Designing an antibody against an acidic site on a ferredoxin-type domain

A surface rich in carboxylates poses a chemical problem. Charged groups are well solvated, so a binder that covers them must replace the water it displaces with suitable partners, while also fitting the nonpolar patches between them. The target here, a 2Fe-2S ferredoxin-type domain-containing protein from Pseudobdellovibrionaceae, presented such a surface across its helices and loops. The binder was an antibody Fv, with its heavy and light chains each numbered sequentially. All structures and binding changes described here were computed, and none was observed experimentally.

Target sequence: MVSSKRLQIKGFFSALEITAGDNLLDTLNANNVGIYQSCGANGSCTTCRVFILKGLENCSPRTEIEAERADERGFEDNERLACQTQVFGDIEIEIVNLEIE

Starting design: VH: QVHLVQSGSELKKPGASVKVSCKASGYNFTKYYMKWVRQAPGQGLEWMGWILPRVAYPAYAQGFTGRFVFSLDTSVDTAFLEISSLKTEDTGIYYCATNIEIRPRGRRRRYPRPNVWGRGTLVTVSS VL: QSVLTQPPSASGTPGQSVNISCSGSSSNIGSNPVYWYQQLPGTAPKLLIYRSDVRASGVPDRFSGSKSDTSASLAISGLRSEDEADYYCATTIFSDNSWLFGGGTKLTVL

In silico complex, binder last:
């Protein structure tokens, strides 16, 4: 059984459960957390942008598409695209473009 | 200076196993994907998958989910590809590759580096 | 599952220009950047073009890339004998960081 990890979102009362290796955006969508994603999660835009406040070392490295976008837009090291991020341990994030349901 | 040094050629019979190594130097081995690509004789490049060294988490392309195993030894910054139950169609050159980011001194952000490839390991499987 | 289609061969004479095409779909080339690799005989692939049209460091400006809709093209002007090689287009599959390669084009310089 793959162990579950905690995904804490800044401003949320309860942490979400995430399984090691899960895609961050898929996890947010599965839990009805409204995050903007205009490009259909292909990494060509920055609308699914998050800041990893804690546990950046528990995230996958940037994909090649994400790294190119990050270079173009001047991302900080902890600034990630949720659609390009897999999570392998506990993290805390801040969602830049949070949608109100 | 970033280098990927792969092990030497292998000659095997069908049914045997082989383990190809890829030793990394000049960058933080555990921070970046290690990727594997196959090239059969006279054929094009074929995607095999990747492994994340920090967590030893592999992902295999369709068609490589059986006899192919990615592994690593982070104490010597080395990735491995093991192929079991070798078949003659496994004959080919096996490349490791990585894509890293660098932070130039005095800069806030990271920049991608060009792809870094090993020179390849020829595995020949013949009866 | 999806494949990038390249012509299996191309040829030209020194000084001429050649284009190598790469056909895909909206789910690959249409949505993702295109990369081009040169593979000289007996060597590992070398990156020529990334972001569909940006030359890698040290690549002569006679190599250029372009992308339109679901297709990409590598143009080589002023052909030289040392350009004789295999050329591959590639893109990434965004959902799992996998690579998708074209079948390769063998360029002969006559």

Mutant 1. For heavy L52P/light Y35F, predicted binding to the target was far lower than for the starting design. Heavy Leu52, in CDR-H2, had rested against target Ser60, Pro61 and Phe88, and light Tyr35, in CDR-L1, had hydrogen-bonded to target Glu68. The mutant could not be placed reliably, so its contacts were unknown. Proline shortens the side chain and constrains the backbone, while phenylalanine lacks the bonding hydroxyl; either could have been costly.

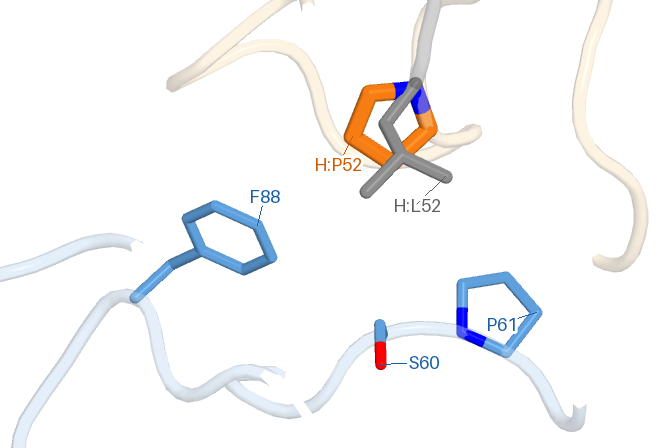
Heavy L52P beside target Ser60, Pro61 and Phe88, with the old side chain gray, the new one orange and target residues blue, as in all close-ups. Here and below, any dashes link polar atoms that lie close in one sampled model; only those that persist from model to model count as bonds in the text.

Mutant 2. When heavy Y57R/light F94Y was introduced into the starting design, binding was predicted to weaken. Heavy Tyr57 had covered target Gly21 and Phe88. Light Phe94, in CDR-L3, had lain against target Ala41, Asn42 and Ile65, with its backbone hydrogen-bonded to Gln84. No dependable pose emerged. Arginine may have suited the nonpolar patch poorly, or the added hydroxyl may have lacked room.

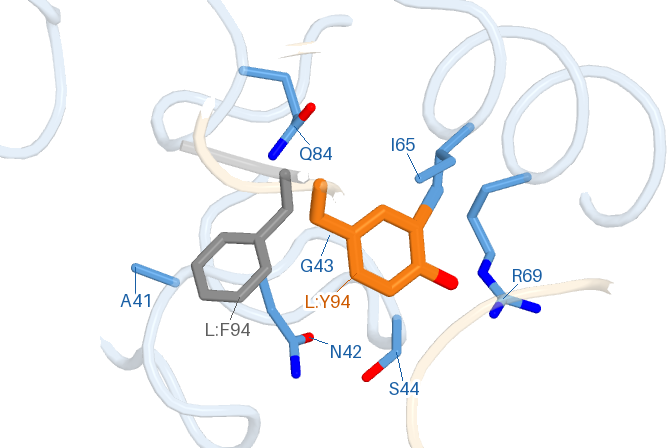
Light F94Y among target residues including Ala41, Asn42, Ile65 and Gln84.

Mutant 3. The modelled interface after heavy L52M/P112D was plausibly much less stable, and its geometry was uncertain. Methionine kept position 52 hydrophobic but exchanged a branched side chain for a flexible one. Pro112, in CDR-H3, had touched target Ala67 and Asp71, so aspartate there risked repulsion between carboxylates.

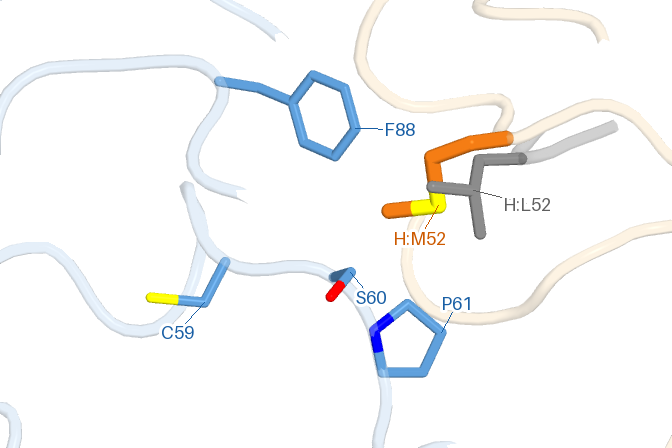
Heavy L52M near target Cys59, Ser60, Pro61 and Phe88.

Mutant 4. For heavy Y111L/light Y35F, computed binding was far lower, with no trustworthy pose. Heavy Tyr111 had leaned on target Asp71, and light Tyr35 again lost the hydroxyl that bonded to target Glu68. The recurrence of Y35F in a poor mutant cast suspicion on it, although it was never tested alone.

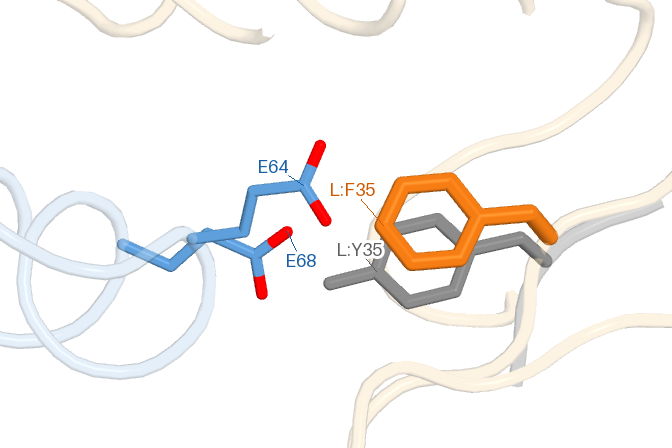
Light Y35F, overlaid on the earlier design's pose, near target Glu64 and Glu68.

Mutant 5. With heavy Y57F/Y111G, binding was expected to weaken greatly. The mutant's position on the target was unresolved. Phenylalanine retained the ring that had met target Gly21 and Phe88, whereas glycine removed the whole side chain beside target Asp71 and could have loosened CDR-H3. The latter was the more drastic chemical change, but their effects could not be separated.

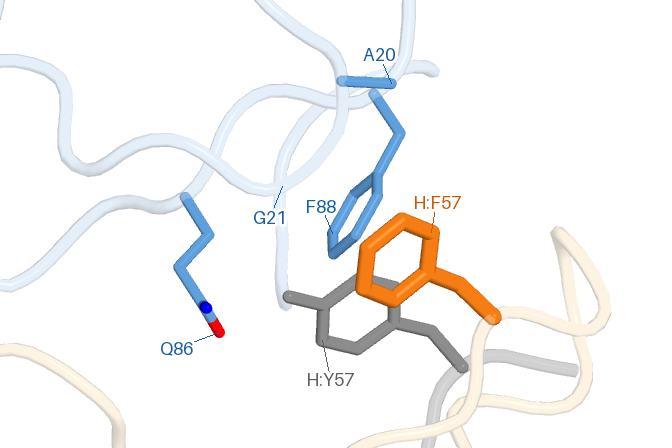
Heavy Y57F near target Ala20, Gly21, Gln86 and Phe88.

Mutant 6. The predicted interface after light Y35H/R51F was plausibly much less stable. Light Arg51, in CDR-L2, had lain along target Glu68 and formed a salt bridge with Asp71. Phenylalanine cannot pair with a charge in this way, and histidine might not reach Glu68 as tyrosine had. Without a reliable pose, these explanations remained inferences.

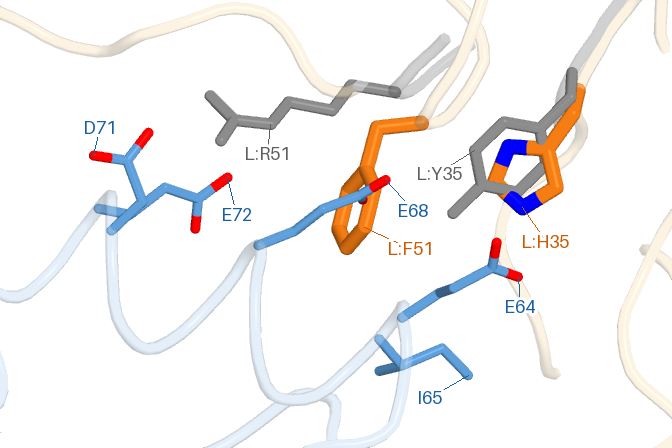
Light Y35H/R51F, overlaid on the earlier design's pose, near target Glu64, Ile65, Glu68, Asp71 and Glu72.

Mutant 7. For light T92V/F94G, predicted binding was far higher. Valine kept threonine's contact with target Ile65, replacing a hydroxyl with a methyl group better matched to that hydrocarbon neighbor. Glycine gave up the phenyl ring's packing and only grazed target Asn42 and Gln84. Lost contacts do not readily explain a gain, though removing the ring may have relieved crowding or let CDR-L3 settle. Both mutations were carried forward in the best design so far.

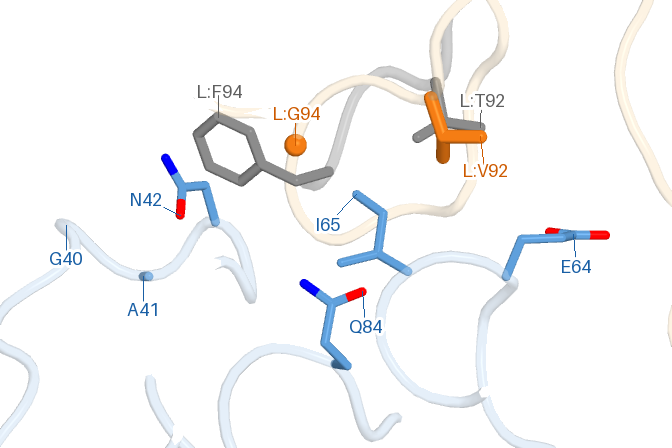
Light T92V/F94G near target Ala41, Asn42, Glu64, Ile65 and Gln84.

Mutant 8. When heavy N99S/light P33N was added, binding was predicted to improve. Heavy Ser99, in CDR-H3, preserved asparagine's hydrogen bond to target Glu64 with a smaller side chain. In CDR-L1, light Asn33 traded proline's contact with target Ile65 for a hydrogen bond to Glu68. Supplying donors to both carboxylates probably suited this acidic helix, and the pair joined the best design so far.

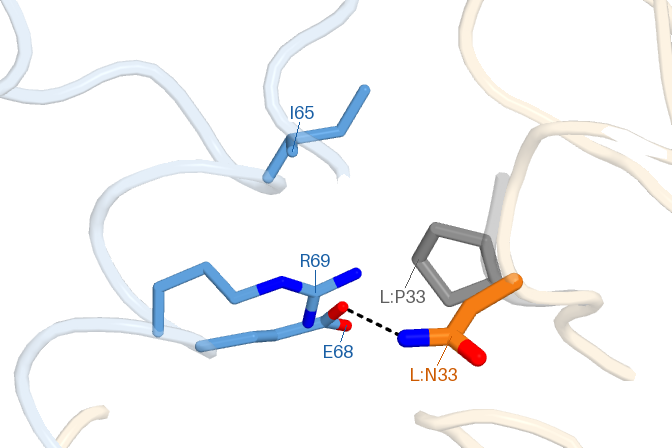
Light P33N near target Ile65, Glu68 and Arg69.

Mutant 9. The modelled interface after heavy Y33S/light V92G was plausibly much less stable than that of mutant 8. Heavy Tyr33, in CDR-H1, had covered target Pro61 and Thr63, while light Val92 had fitted against target Glu64 and Ile65. Shrinking both presumably left gaps, although the mutant could not be positioned well enough to show this.

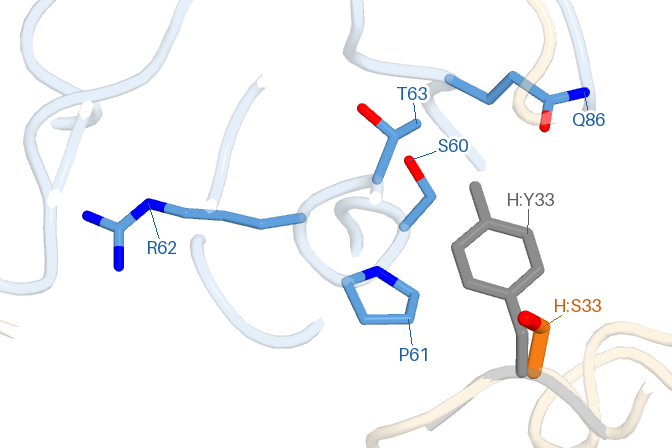
Heavy Y33S, overlaid on the earlier design's pose, near target Pro61, Arg62 and Thr63.

Mutant 10. For heavy P112Y/light N97R, computed binding was far lower. Heavy Pro112 had contacted target Asp71, and light Asn97, in CDR-L3, had contacted target Thr63. Both replacements were much larger and may not have fitted, but no credible pose was available to check. Adding positive charge was evidently no guarantee of a better prediction.

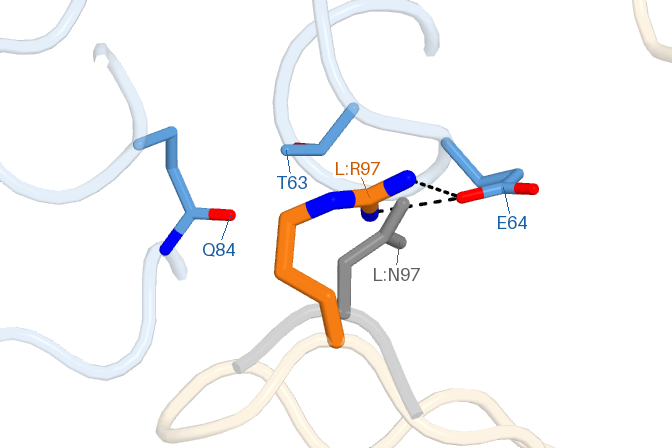
Light N97R near target Thr63, Glu64 and Gln84.

Mutant 11. Once heavy Y33E/R110D was introduced, binding was expected to weaken sharply. Heavy Glu33 scarcely reached target Pro61, and heavy Asp110 lost arginine's salt bridge to target Asp77. The antibody shifted: heavy Trp50 met target Gln86 and Phe88, and heavy Arg54 bonded to the backbone of target Cys59. Meanwhile, heavy Lys35 and Ser99 let go of target Glu64, and heavy Glu101 left target Arg62. Added negative charge may have pushed the binder out of register on this acidic surface.

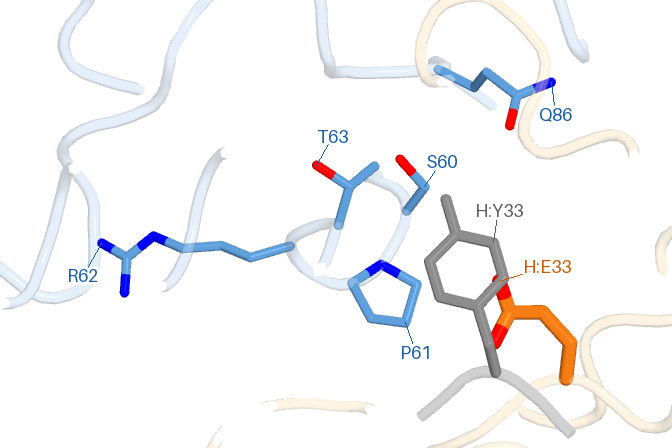
Heavy Y33E near target Ser60, Pro61, Arg62, Thr63 and Gln86.

Mutant 12. The predicted interface after heavy K31Y/R103H was plausibly less stable. Position 31, in CDR-H1, only brushed target Pro61 with either side chain. In CDR-H3, the shorter, mostly neutral histidine gave up Arg103's salt bridge to target Asp77, a likely cost. Elsewhere, heavy Tyr111 gained contact with target Asp71, and light Tyr35 lost its packing against target Glu68.

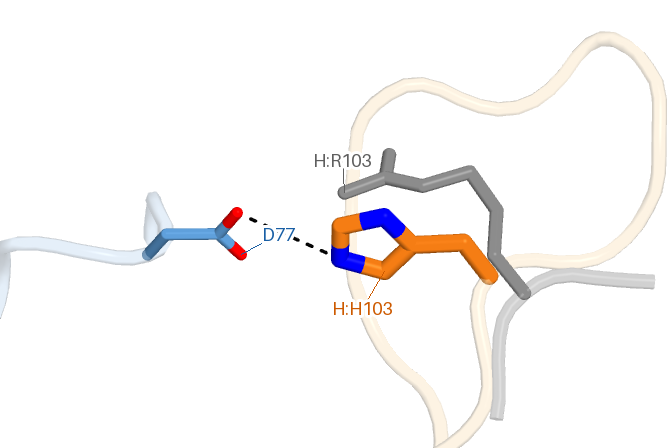
Heavy R103H beside target Asp77.

Mutant 13. For heavy Y33H/S99N, predicted binding was lower. Heavy His33 still met target Pro61 but no longer Thr63. The restored heavy Asn99 touched target Glu64 without the hydrogen bond that serine had made. Asparagine had formed that bond in the starting design, so its geometry apparently depended on the surrounding residues.

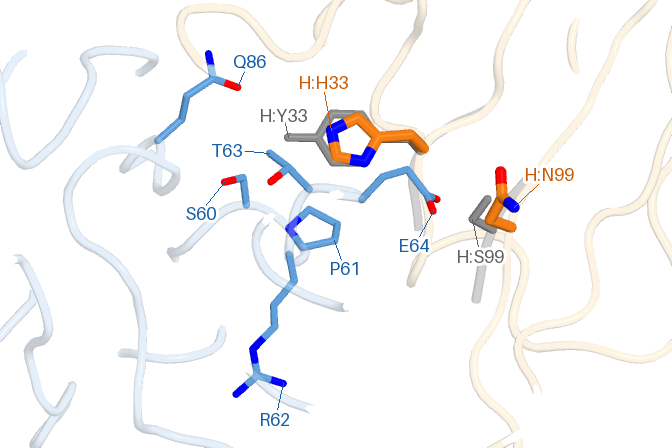
Heavy Y33H/S99N near target Pro61, Thr63 and Glu64.

Mutant 14. When heavy Y57V/light G94D was introduced, binding was predicted to weaken greatly. Heavy Val57 lost target Gly21 and kept only a faint contact with Phe88. Light Gly94 had, in the best design so far, made a backbone hydrogen bond to target Gln84; aspartate lost it and lay against Asn42 instead. Reduced nonpolar coverage and an unpaired charge could each have contributed.

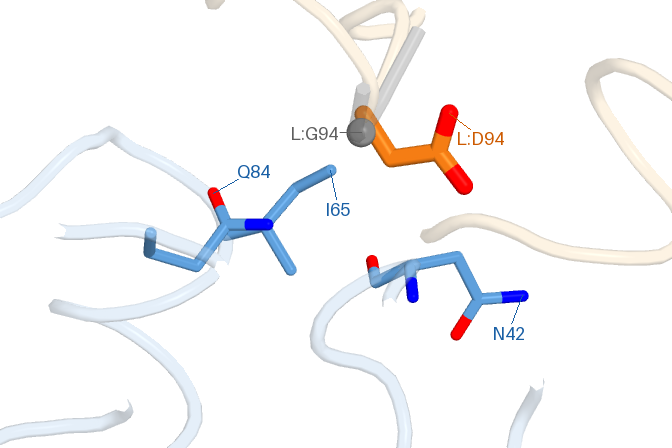
Light G94D near target Asn42, Ile65 and Gln84.

Mutant 15. The modelled interface after heavy R54S/light V92I was plausibly less stable. Serine removed a marginal CDR-H2 contact with target Glu57, along with a positive charge. Isoleucine met target Glu64 and Ile65 just as valine had. Heavy Arg109 gained contact with target Gly74, while light Arg51 lost target Glu72. These small changes did not clearly explain the decline.

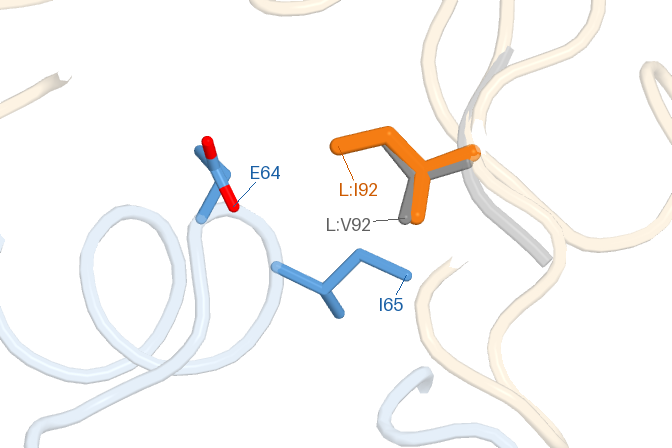
Light V92I beside target Glu64 and Ile65.

Mutant 16. For heavy N28T/light S95R, computed binding was higher. Heavy position 28 made no lasting target contact before or after. Light Ser95 had made none either, but arginine reached from CDR-L3 to form a salt bridge with target Asp26 and lie against Ala41. This probably outweighed the loss of heavy Glu101's salt bridge to target Arg62 and light Tyr35's packing against target Glu68. Both mutations entered the best design so far.

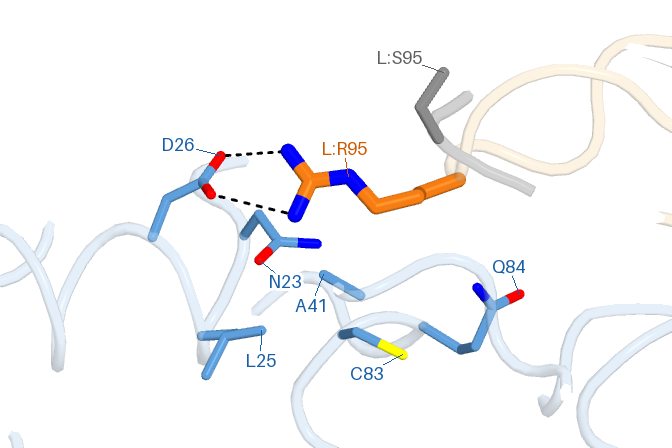
Light S95R among target residues including Asp26, Ala41, Cys83 and Gln84.

Mutant 17. With light G94D/R95G added to mutant 16, binding was expected to weaken. Light Asp94 again met target Asn42, where glycine had lightly touched Ile65. Light Gly95 surrendered the Asp26 salt bridge and Ala41 contact, merely skimming target Cys83 and Gln84. The result was consistent with a useful role for arginine, though the added aspartate prevented a clean test.

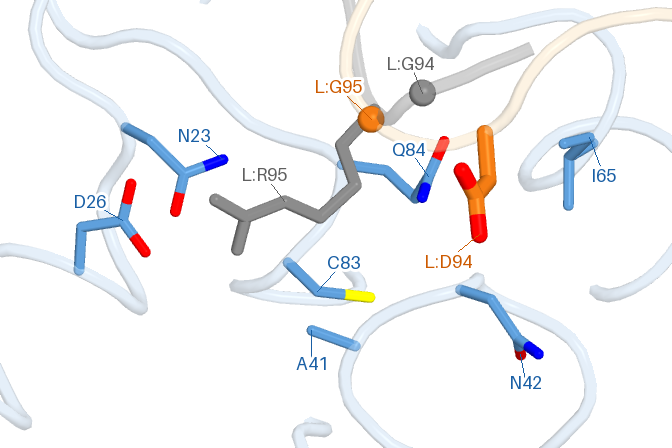
Light G94D/R95G near target Asp26, Ala41, Asn42, Ile65, Cys83 and Gln84.

Mutant 18. The predicted interface after heavy P112G/light A56P was plausibly as stable as before. Neither position held a persistent target contact in mutant 16 or in this mutant. Heavy Arg108 gained a salt bridge to target Glu76, light Arg95 met target Cys83, and heavy Arg103 no longer lay near the like-charged target Arg62. These changes brought no clear net benefit, and the mutations were not kept.

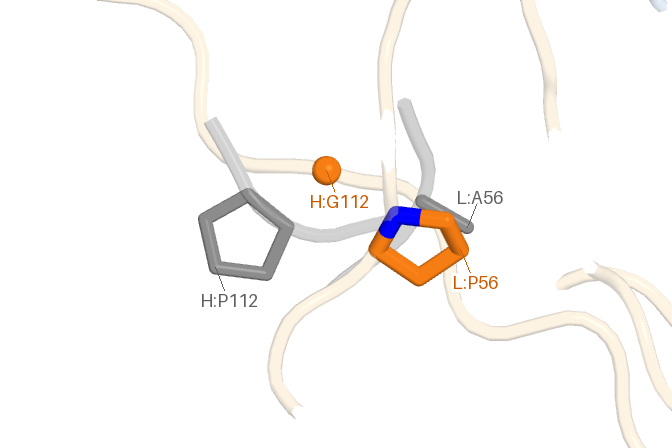
Heavy P112G/light A56P, with no target residue close enough to be drawn.

The best design overall was mutant 16, which carried heavy N28T/N99S and light P33N/T92V/F94G/S95R. It had a confidently modelled interface and was predicted to bind far better than the starting design.

Final design: VH: QVHLVQSGSELKKPGASVKVSCKASGYTFTKYYMKWVRQAPGQGLEWMGWILPRVAYPAYAQGFTGRFVFSLDTSVDTAFLEISSLKTEDTGIYYCATSIEIRPRGRRRRYPRPNVWGRGTLVTVSS VL: QSVLTQPPSASGTPGQSVNISCSGSSSNIGSNNVYWYQQLPGTAPKLLIYRSDVRASGVPDRFSGSKSDTSASLAISGLRSEDEADYYCATVIGRDNSWLFGGGTKLTVL

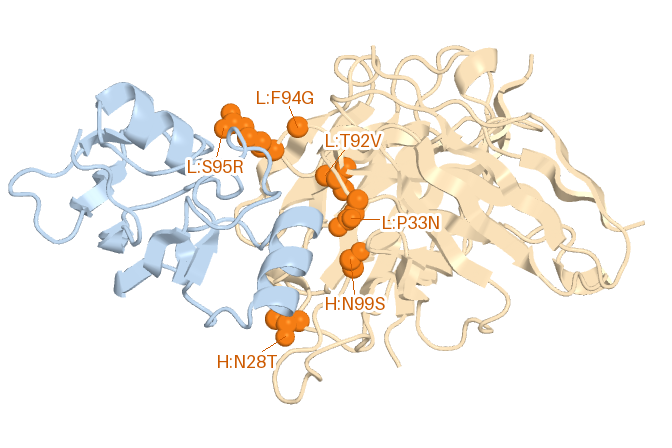
The final complex, with the target pale blue, the binder pale orange and the side chains that differ from the start shown as orange spheres.

Because mutations came in pairs, individual preferences remained inferences. The predictions favored hydrogen-bond donors along the target's acidic helix: heavy Ser99 for Glu64, and light Asn33 and Tyr35 for Glu68. They also favored long, positive side chains placed to reach aspartates, with light Arg51 meeting target Asp71, light Arg95 meeting Asp26, and heavy Arg103 meeting Asp77.

For the nonpolar patches, the predictions favored heavy Tyr33 over target Pro61, and heavy Leu52, Val55 and Tyr57 around target Phe88. Beside target Ile65, they favored a compact valine at light 92, accompanied by glycine at light 94. Changes to avoid, on this computed evidence, included shrinking the tyrosines at heavy 33 and 57, removing the light Tyr35 hydroxyl, giving up the arginine salt bridges, enlarging heavy 112 or light 97, and adding carboxylates close to this already acidic surface.